The target is a nucleotidyltransferase from Bacteroidales.

Target sequence: MSERDSIIQHLIEALPAFPIKKAWLFGSYAEGTATKDSDVDLLVTYDNEENISLFTIGGIISNLSDIIGKAVDIVEEDCLLPFARKSVDATKILIYERST

Starting nanobody, numbered sequentially like the target: QVQLQESGGGSVQAGGSLTLSCAASGYIFGYYRFGWFRQAPGKENEGVAAINLRTGFITYADSVKGRFTISRDNAKDTVYLRMNSLKPEDTAIYYCASKAISEDEFSSHIYWGQGTQVTVSS

In silico complex, binder last:
């Protein structure tokens, strides 16, 4: 099992516990350019935006980083910067979507 | 570079009031989420108040509800924490934090200020 496949499997198992509606892997792990020092970059949408505080986000980042043993960064889909949007949309990998 | 600077800390007697300010600088994309946190001696960092600047949604820790108010001034890139009816238990170093996206990448981080001391004497 590749490091990327292992990371994706751990994320799929962990994400249901958080108030996340959709998550995509993007950045170096999605592009195939990751090194051992690379962060794991997630693009996310939330179940209910109005229930998400900075306390919530800090907790998600901390817990996911502990679970996968690598630094995790979260970018909210509607906050993705314009210059990055085309590149990210071309390479992102949907890894989680809440069914209900 | 994103930088956060707290001010307004100090010493006050129980029942008193203080207002903390958090000034943000640097180019601000994704500055939608701010929070105040505090750390008392020998205790873990705890969240105090948070605001989503895009939606206006505000969250308070139960221990401060009704006494503390978070607010903002977008024209000055400043978030405030007005603290009323202060108790000795509110004594801590107070930090502001924000989740922001750097100009040169699509990465996102939680940025922290350096802290301001609040001391409440009985």
């Amino acid at each position: 099992m590749s490091e990327r496949d292992s990371i994706i499997q751990h994320l799929i198992e962990a994400l249901p516990a958080f108030p996340i509606k959709k998550a995509w892997l993007f950045g170096s792990y999605a592009e195939g350019t990751a090194t051992k020092d690379s962060d794991v970059d997630l693009l996310v949408t939330y179940d209910n935006e109005e229930n998400i505080s900075l306390f919530t986000i800090g907790g998600i980042i901390s817990n996911l980083s502990d679970i996968i043993g690598k630094a995790v960064d979260i970018v909210e889909e509607d906050c993705l910067l314009p210059f990055a949007r085309k590149s990210v949309d071309a390479t992102k990998i949907l890894i989680y979507e809440r069914s209900t | 570079q994103v930088q956060l600077q707290e001010s307004g800390g100090g010493s006050v007697q129980a029942g008193g009031s203080l207002t903390l300010s958090c000034a943000a600088s640097g180019y601000i994309f994704g500055y939608y989420r701010f929070g105040w946190f505090r750390q008392a001696p020998g205790k873990e960092n705890e969240g105090v108040a948070a605001i989503n600047l895009r939606t206006g949604f505000i969250t308070y820790a139960d221990s401060v509800k009704g006494r503390f108010t978070i607010s903002r001034d977008n024209a000055k890139d400043t978030v405030y924490l007005r603290m009323n009816s202060l108790k000795p238990e509110d004594t801590a170093i107070y930090y502001c934090a924000s989740k922001a996206i750097s100009e040169d990448e699509f990465s996102s981080h939680i940025y922290w200020g350096q802290g301001t001391q609040v001391t409440v004497s009985s």

None of these binders has been made or tested, and all structures and outcomes are computed predictions.

Would Phe106Tyr/Ile110Val likely compromise the binder's hold on the target?

Result: Yes, the predicted loss is large, and the starting design remains the reference, the best design so far. In its CDR3, Phe106 lies against target Phe26, Ala84 and Val88, and Ile110 against target Leu54 and Ile61. An added hydroxyl or a shorter chain might suit these hydrophobic patches poorly, but the mutant cannot be placed reliably enough to tell.

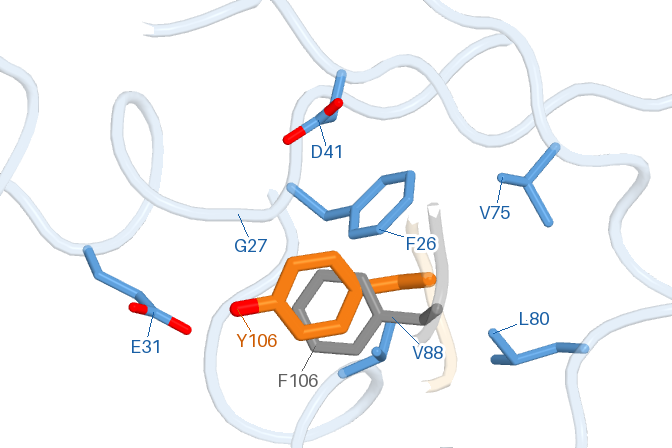
Phe106Tyr, with the old side chain gray, the new one orange and target residues blue, including Phe26, Val75 and Val88. In every panel, a dashed line is a polar contact in that particular model; a bond that most other predictions lack is treated as absent in the text.

Does Arg54Ser make this nanobody a better binder?

Result: No, it is predicted to be a worse one. Arg54 in CDR2 forms salt bridges with target Glu49 and Asp78. Short, neutral serine cannot do so, which is a plausible cause, although the mutant's binding geometry is uncertain.

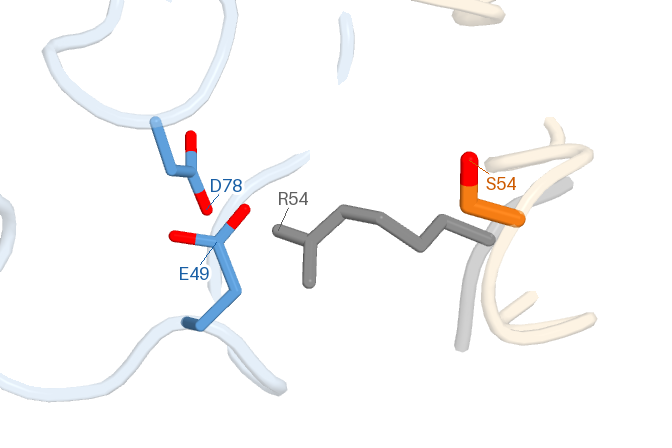
Arg54Ser with target Glu49 and Asp78.

What is the binding consequence of Arg33Tyr?

Result: Enhanced binding is predicted, and this mutant becomes the reference. Arg33 in CDR1 forms salt bridges with target Glu49 and Glu76, hydrogen-bonds to the Ile52 backbone and touches Ile52 and Ile57. Tyrosine instead hydrogen-bonds to target Glu49 and packs against Glu49, Ile52, Leu54, Ile57 and Glu76. Nearby, binder Asn52 gains hydrogen bonds to the target backbone at Glu49 and Ile52. A ring with a polar tip seems to suit this partly hydrophobic, partly acidic surface.

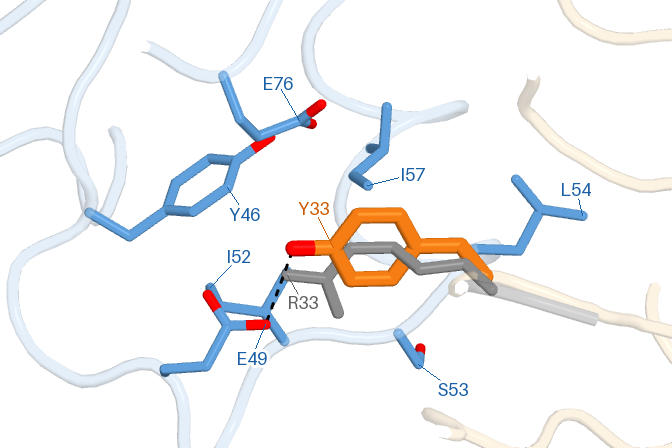
Arg33Tyr with target Glu49, Ile52, Leu54, Ile57 and Glu76.

True or false: relative to the reference, Phe57Arg/Lys99His would favor binding?

Result: False; it is expected to disfavor binding strongly. In CDR3, His99 keeps lysine's hydrogen bond to the target Ile74 backbone but lacks its salt bridge to Glu76. In CDR2, Arg57 exchanges packing along target Glu50 to Ser53 for contacts with Glu50 alone, including a salt bridge. Binder Tyr33 and Asn52 also lose hydrogen bonds to target Glu49, so several losses may contribute.

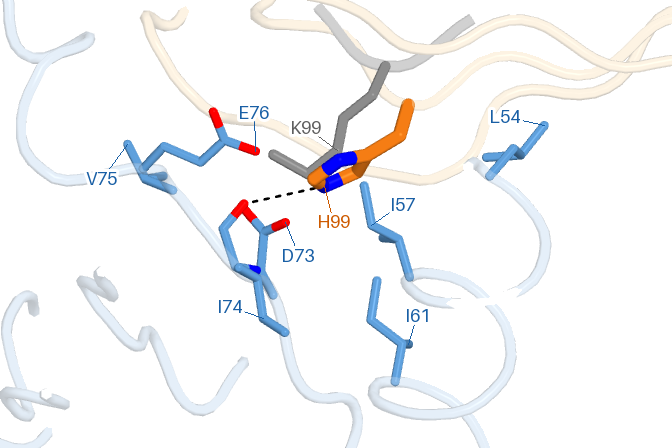
Lys99His with target Ile57, Ile74 and Glu76.

Would Phe57Arg/Lys99Tyr likely loosen the binder's grip?

Result: Yes, a weaker grip is predicted. Tyr99 reaches target Ile61 and keeps the Ile74 backbone bond, while Arg57 again engages only target Glu50. The added packing apparently fails to offset the losses, which include lysine's salt bridge and hydrogen bonds to target Glu49.

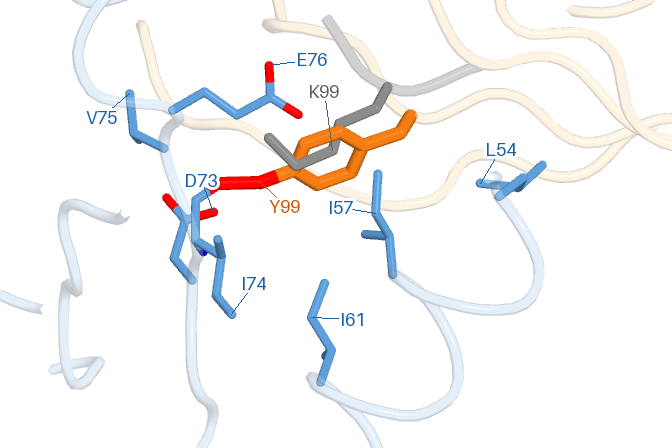
Lys99Tyr with target Ile57, Ile61, Ile74 and Glu76.

Does Tyr33Leu/Arg54Ala improve the binder?

Result: No, it is predicted to be far worse. Leu33 touches only target Ser53, giving up tyrosine's broad packing and hydrogen bond, and Ala54 loses the salt bridge to target Asp78. Binder Asn52 and Thr55 also let go of target Glu49, suggesting that the hold on this acidic region comes apart.

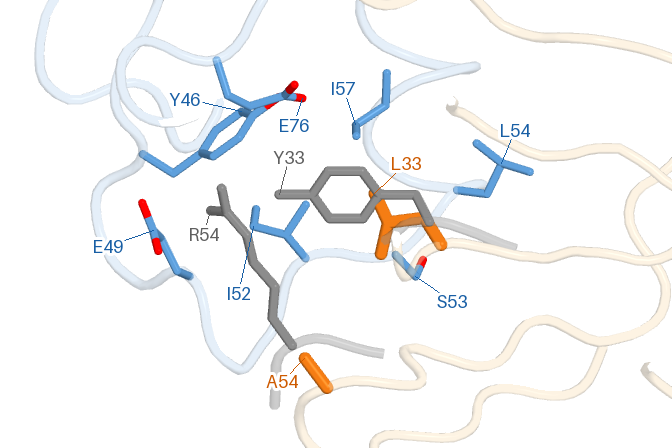
Tyr33Leu/Arg54Ala with target Glu49, Ile52, Ser53 and Glu76.

How does Phe29Tyr affect binding?

Result: Predicted binding is essentially unaltered, and the mutation is not kept. Either ring at this CDR1 position rests on target Leu81, and the hydroxyl finds no evident partner. Binder Ile101 gains contact with target Cys79, to little apparent effect.

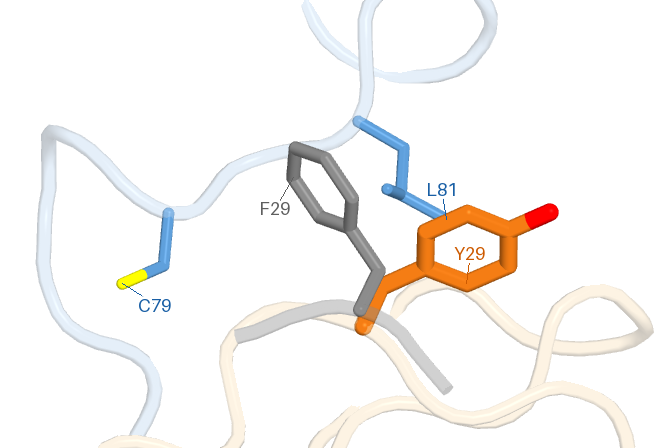
Phe29Tyr with target Cys79 and Leu81.

True or false: Tyr33Arg/Gly35Lys/Phe57Asp/His109Phe would favor binding?

Result: False; computed binding is much weaker, and no dependable model of the complex emerges. The mutant removes the well-packed rings of binder Tyr33 and Phe57, and enlarges Gly35 and His109, which only graze target Leu54 and Asp73, respectively. Lys35 might crowd a hydrophobic surface and Asp57 might repel target Glu50, but both ideas are conjecture.

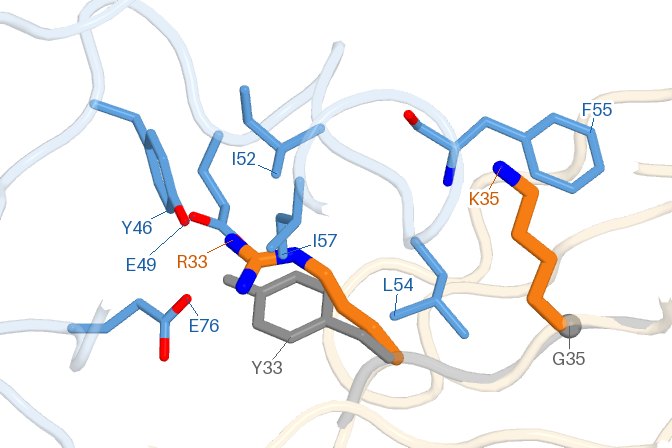
Tyr33Arg/Gly35Lys laid onto the earlier design's pose, with target Glu49, Leu54 and Phe55.

Would Arg54Ser/Ser108Gly likely compromise the hold on the target?

Result: Yes, the hold is expected to weaken. Ser54 cannot replace arginine's salt bridge to target Asp78, and binder Asn52 loses its bonds to target Glu49. In CDR3, Ser108 hydrogen-bonds to target Asp73 and Ile74, whereas glycine merely brushes that strand. Either mutation could contribute.

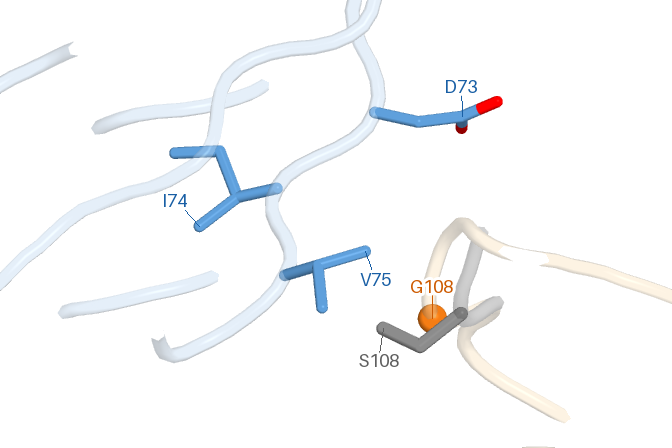
Ser108Gly with target Asp73, Ile74 and Val75.

Does Ala50Val make a better binder?

Result: No, the prediction is a far worse one. Ala50 in CDR2 sits against target Phe55. Valine is also hydrophobic, so the likely problem is too little room for its branched side chain, although the mutant's placement is too uncertain to confirm a clash.

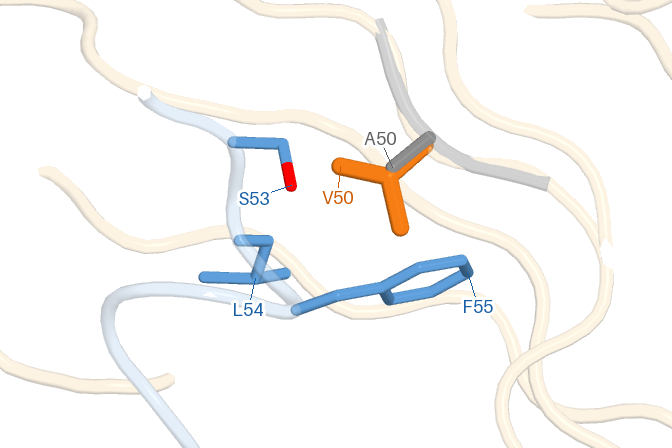
Ala50Val laid onto the earlier design's pose, with target Ser53, Leu54 and Phe55.

What does Tyr32Trp/Phe57His/Lys99Ile/Ser107Tyr do to binding?

Result: Reduced binding is predicted. Tyr107 gains packing against target Phe26 and Val75, but Trp32 loses target Cys79 and His57 retains only target Asn51. Ile99 meets target Leu54 and Ile57 without lysine's hydrogen bond or salt bridge. The losses appear to outweigh the new hydrophobic contacts.

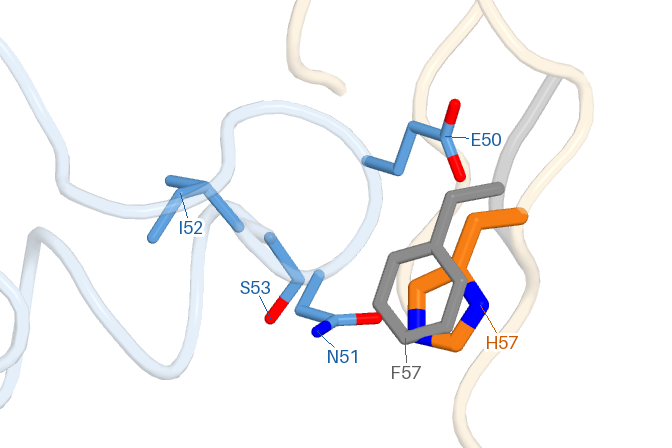
Phe57His with target Glu50, Asn51, Ile52 and Ser53.

True or false: Tyr33Phe/Thr55Ser/Phe106Trp/Ser107Ala would strengthen binding?

Result: False; modelled binding weakens. Phe33 keeps most of tyrosine's packing but cannot hydrogen-bond to target Glu49, which also loses a bond from binder Asn52 and close contact with binder residue 55. Trp106 covers more of the hydrophobic patch, adding target Phe26 and Ala84, while Ala107 stays peripheral. The looser hold on target Glu49 is a plausible cause.

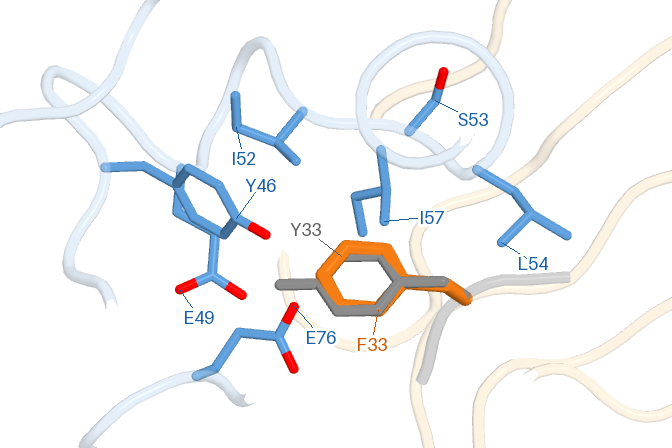
Tyr33Phe with target Glu49, Ile52, Leu54 and Ile57.

Would Phe29Tyr/Arg54Asn/Phe57Arg/Phe106Met likely weaken the binder's hold?

Result: Yes, a severe weakening is predicted. Asn54 loses the salt bridge to target Asp78, Arg57 touches only target Glu50, and binder Asn52 loses its bonds to the target backbone. Tyr29 stays on target Leu81, and Met106 trades target Phe83 for Ala84. The outcome fits the other Arg54 replacements, though it isolates no mutation.

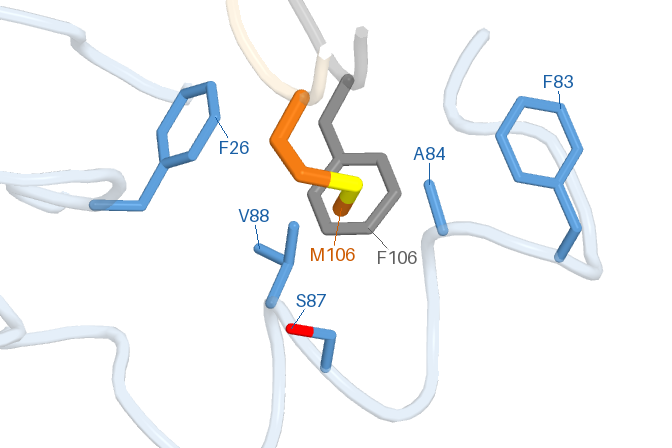
Phe106Met with target Phe26, Phe83, Ala84 and Val88.

Does Tyr33Phe/Ile110Tyr give a better binder?

Result: No, a worse one is expected. Tyr110 adds hydrogen bonds to the target backbone at Leu54 and Gly58 and extends its packing to Gly58 and Ile61. Phe33, however, again lacks the bond to target Glu49. That loss may dominate, or the bulk of Tyr110 may carry a cost that the contacts do not reveal.

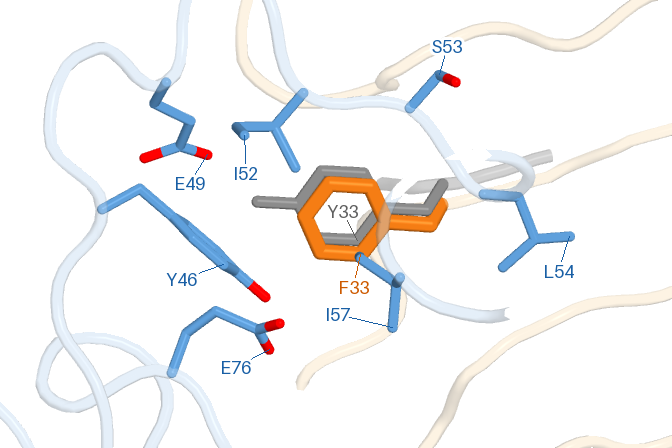
Tyr33Phe with target Glu49, Ser53, Leu54 and Glu76.

What is the binding consequence of Phe57Arg/Phe106Val?

Result: Enhanced binding is predicted, and both mutations join the reference. Val106 contacts target Phe26, Phe83 and Ala84, where phenylalanine contacts Phe83 and Val88. Arg57 exchanges broad packing for a hydrogen bond to the target Glu50 backbone, and binder Arg54 and Ile101 gain packing against target Glu49 and Cys79, respectively. Compact valine may let CDR3 settle better, but the credit cannot be divided. The earlier setbacks involving Arg57 may stem from its companion mutations.

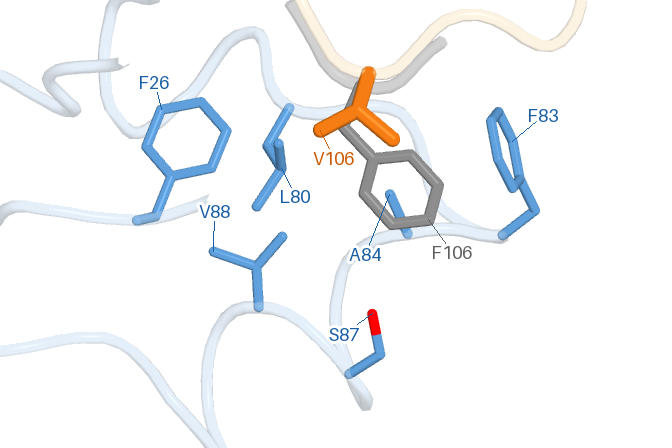
Phe106Val with target Phe26, Phe83, Ala84 and Val88.

True or false: relative to this reference, Arg54Ser would favor binding?

Result: False; predicted binding falls sharply. Arg54 here packs against target Glu49 and forms salt bridges with both Glu49 and Asp78, while serine makes no lasting contact. Binder Asn52 and Thr55 lose contacts too. This single mutation suggests that arginine both pairs with the acids and steadies CDR2.

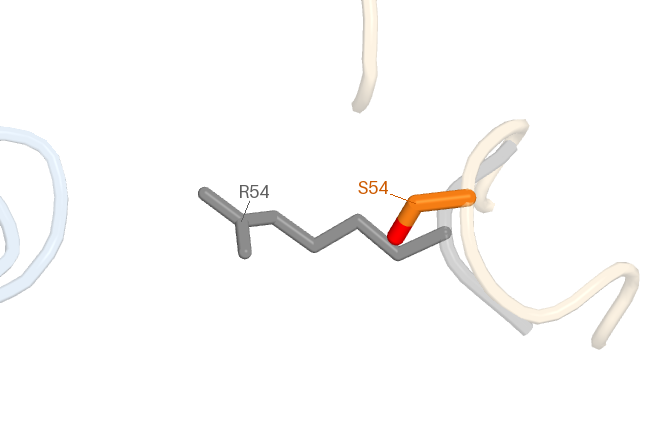
Arg54Ser, with the old binder laid onto the new pose and no target residue near enough to draw.

Would Phe29Leu/Asn52Asp/Ser107Asp/Ile110Leu likely compromise the binder's grip?

Result: Yes, the computed grip is far weaker. Asp52 loses asparagine's hydrogen bonds to target Glu49 and Ile52, and Asp107 brings a negative charge close to target Asp41. Leu29 scarcely reaches target Leu81, and Leu110 shifts from target Leu54 to Ile61. Aspartate lacks asparagine's donor group and is repelled by other acids, so the two new aspartates are reasonable suspects.

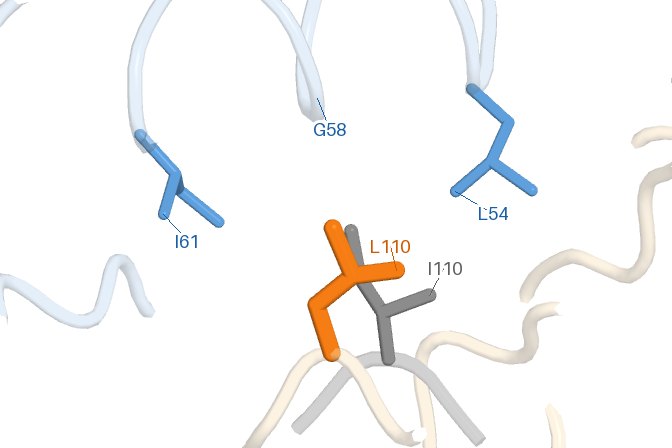
Ile110Leu with target Leu54, Gly58 and Ile61.

Does Tyr32Leu/His109Lys make this a better binder?

Result: Yes, it is predicted to, and the mutant becomes the reference. Leu32 preserves the contact with target Cys79, while Lys109 turns a marginal contact with target Asp73 into a salt bridge. Binder Lys99 and Ser108 gain contacts with target Glu76, although binder Val106 leaves target Phe26. Better charge pairing may help, but neither mutation is tried alone.

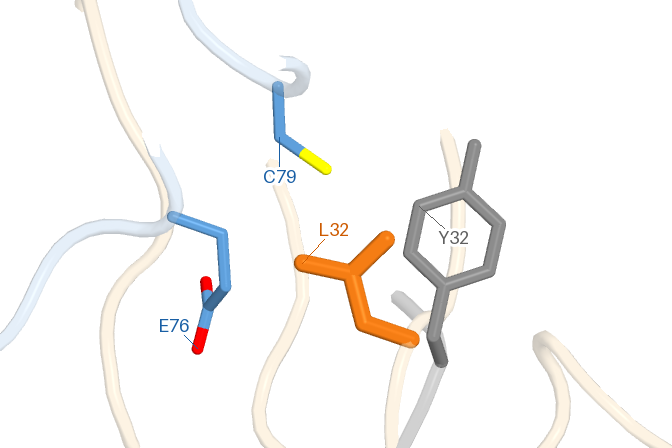
Tyr32Leu with target Glu76 and Cys79.

How does Phe29Tyr/Ser102Gly/Asp104Gly/Ser108His affect binding?

Result: Enhanced binding is predicted, and the mutations are kept. Where Ser108 offers only a hydrogen bond to target Glu76, histidine keeps it, packs against Val75, Glu76 and Cys79, and bonds to the backbone of the latter two. Tyr29 stays on target Leu81, and the glycines hardly meet the target, though they may let CDR3 bend more easily. The gain plausibly involves His108, and it comes despite binder Lys109 losing its salt bridge.

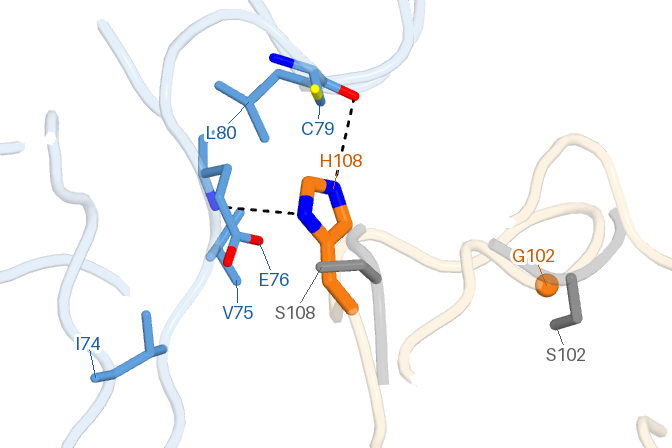
Ser108His/Ser102Gly with target Val75, Glu76 and Cys79.

This mutant is the best design overall, with a confidently modelled interface and far better predicted binding than the start. It carries Phe29Tyr/Tyr32Leu/Arg33Tyr/Phe57Arg/Ser102Gly/Asp104Gly/Phe106Val/Ser108His/His109Lys.

Final sequence: QVQLQESGGGSVQAGGSLTLSCAASGYIYGYLYFGWFRQAPGKENEGVAAINLRTGRITYADSVKGRFTISRDNAKDTVYLRMNSLKPEDTAIYYCASKAIGEGEVSHKIYWGQGTQVTVSS

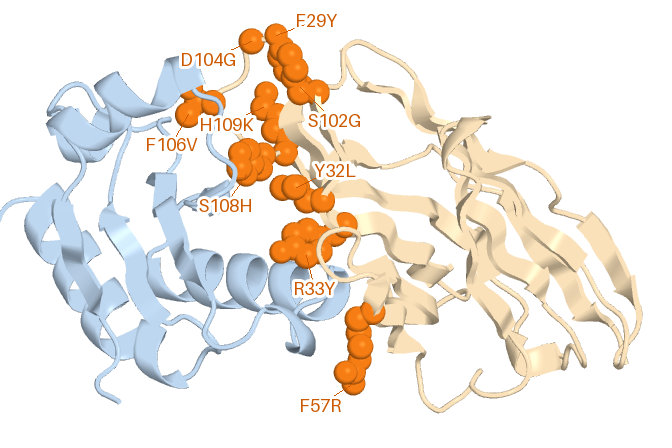
The final complex, with the target pale blue, the binder pale orange and side chains that differ from the start as orange spheres.

The predictions favor a binder that meets this target's acids with positive charges and hydrogen-bond donors. Single mutations support Arg54, which bridges target Glu49 and Asp78, and Tyr33, which combines a bond to target Glu49 with hydrophobic packing. Combined mutations suggest, less firmly, a neutral donor at binder position 52, lysine at 99 to pair with target Glu76, and histidine at 108 to engage the target backbone.

For the hydrophobic patches, the predictions favor fit over bulk. Target Leu54 and Phe55 are covered by binder Phe37, Thr59, Ile110 and a small Ala50, while compact Val106 suffices for target Phe26, Phe83 and Ala84. Either phenylalanine or tyrosine at binder position 29 serves target Leu81. The changes to avoid, by these predictions, are shortening Arg54 and enlarging Ala50, and probably also removing the Tyr33 hydroxyl, replacing Lys99 or placing new acids beside the target's own.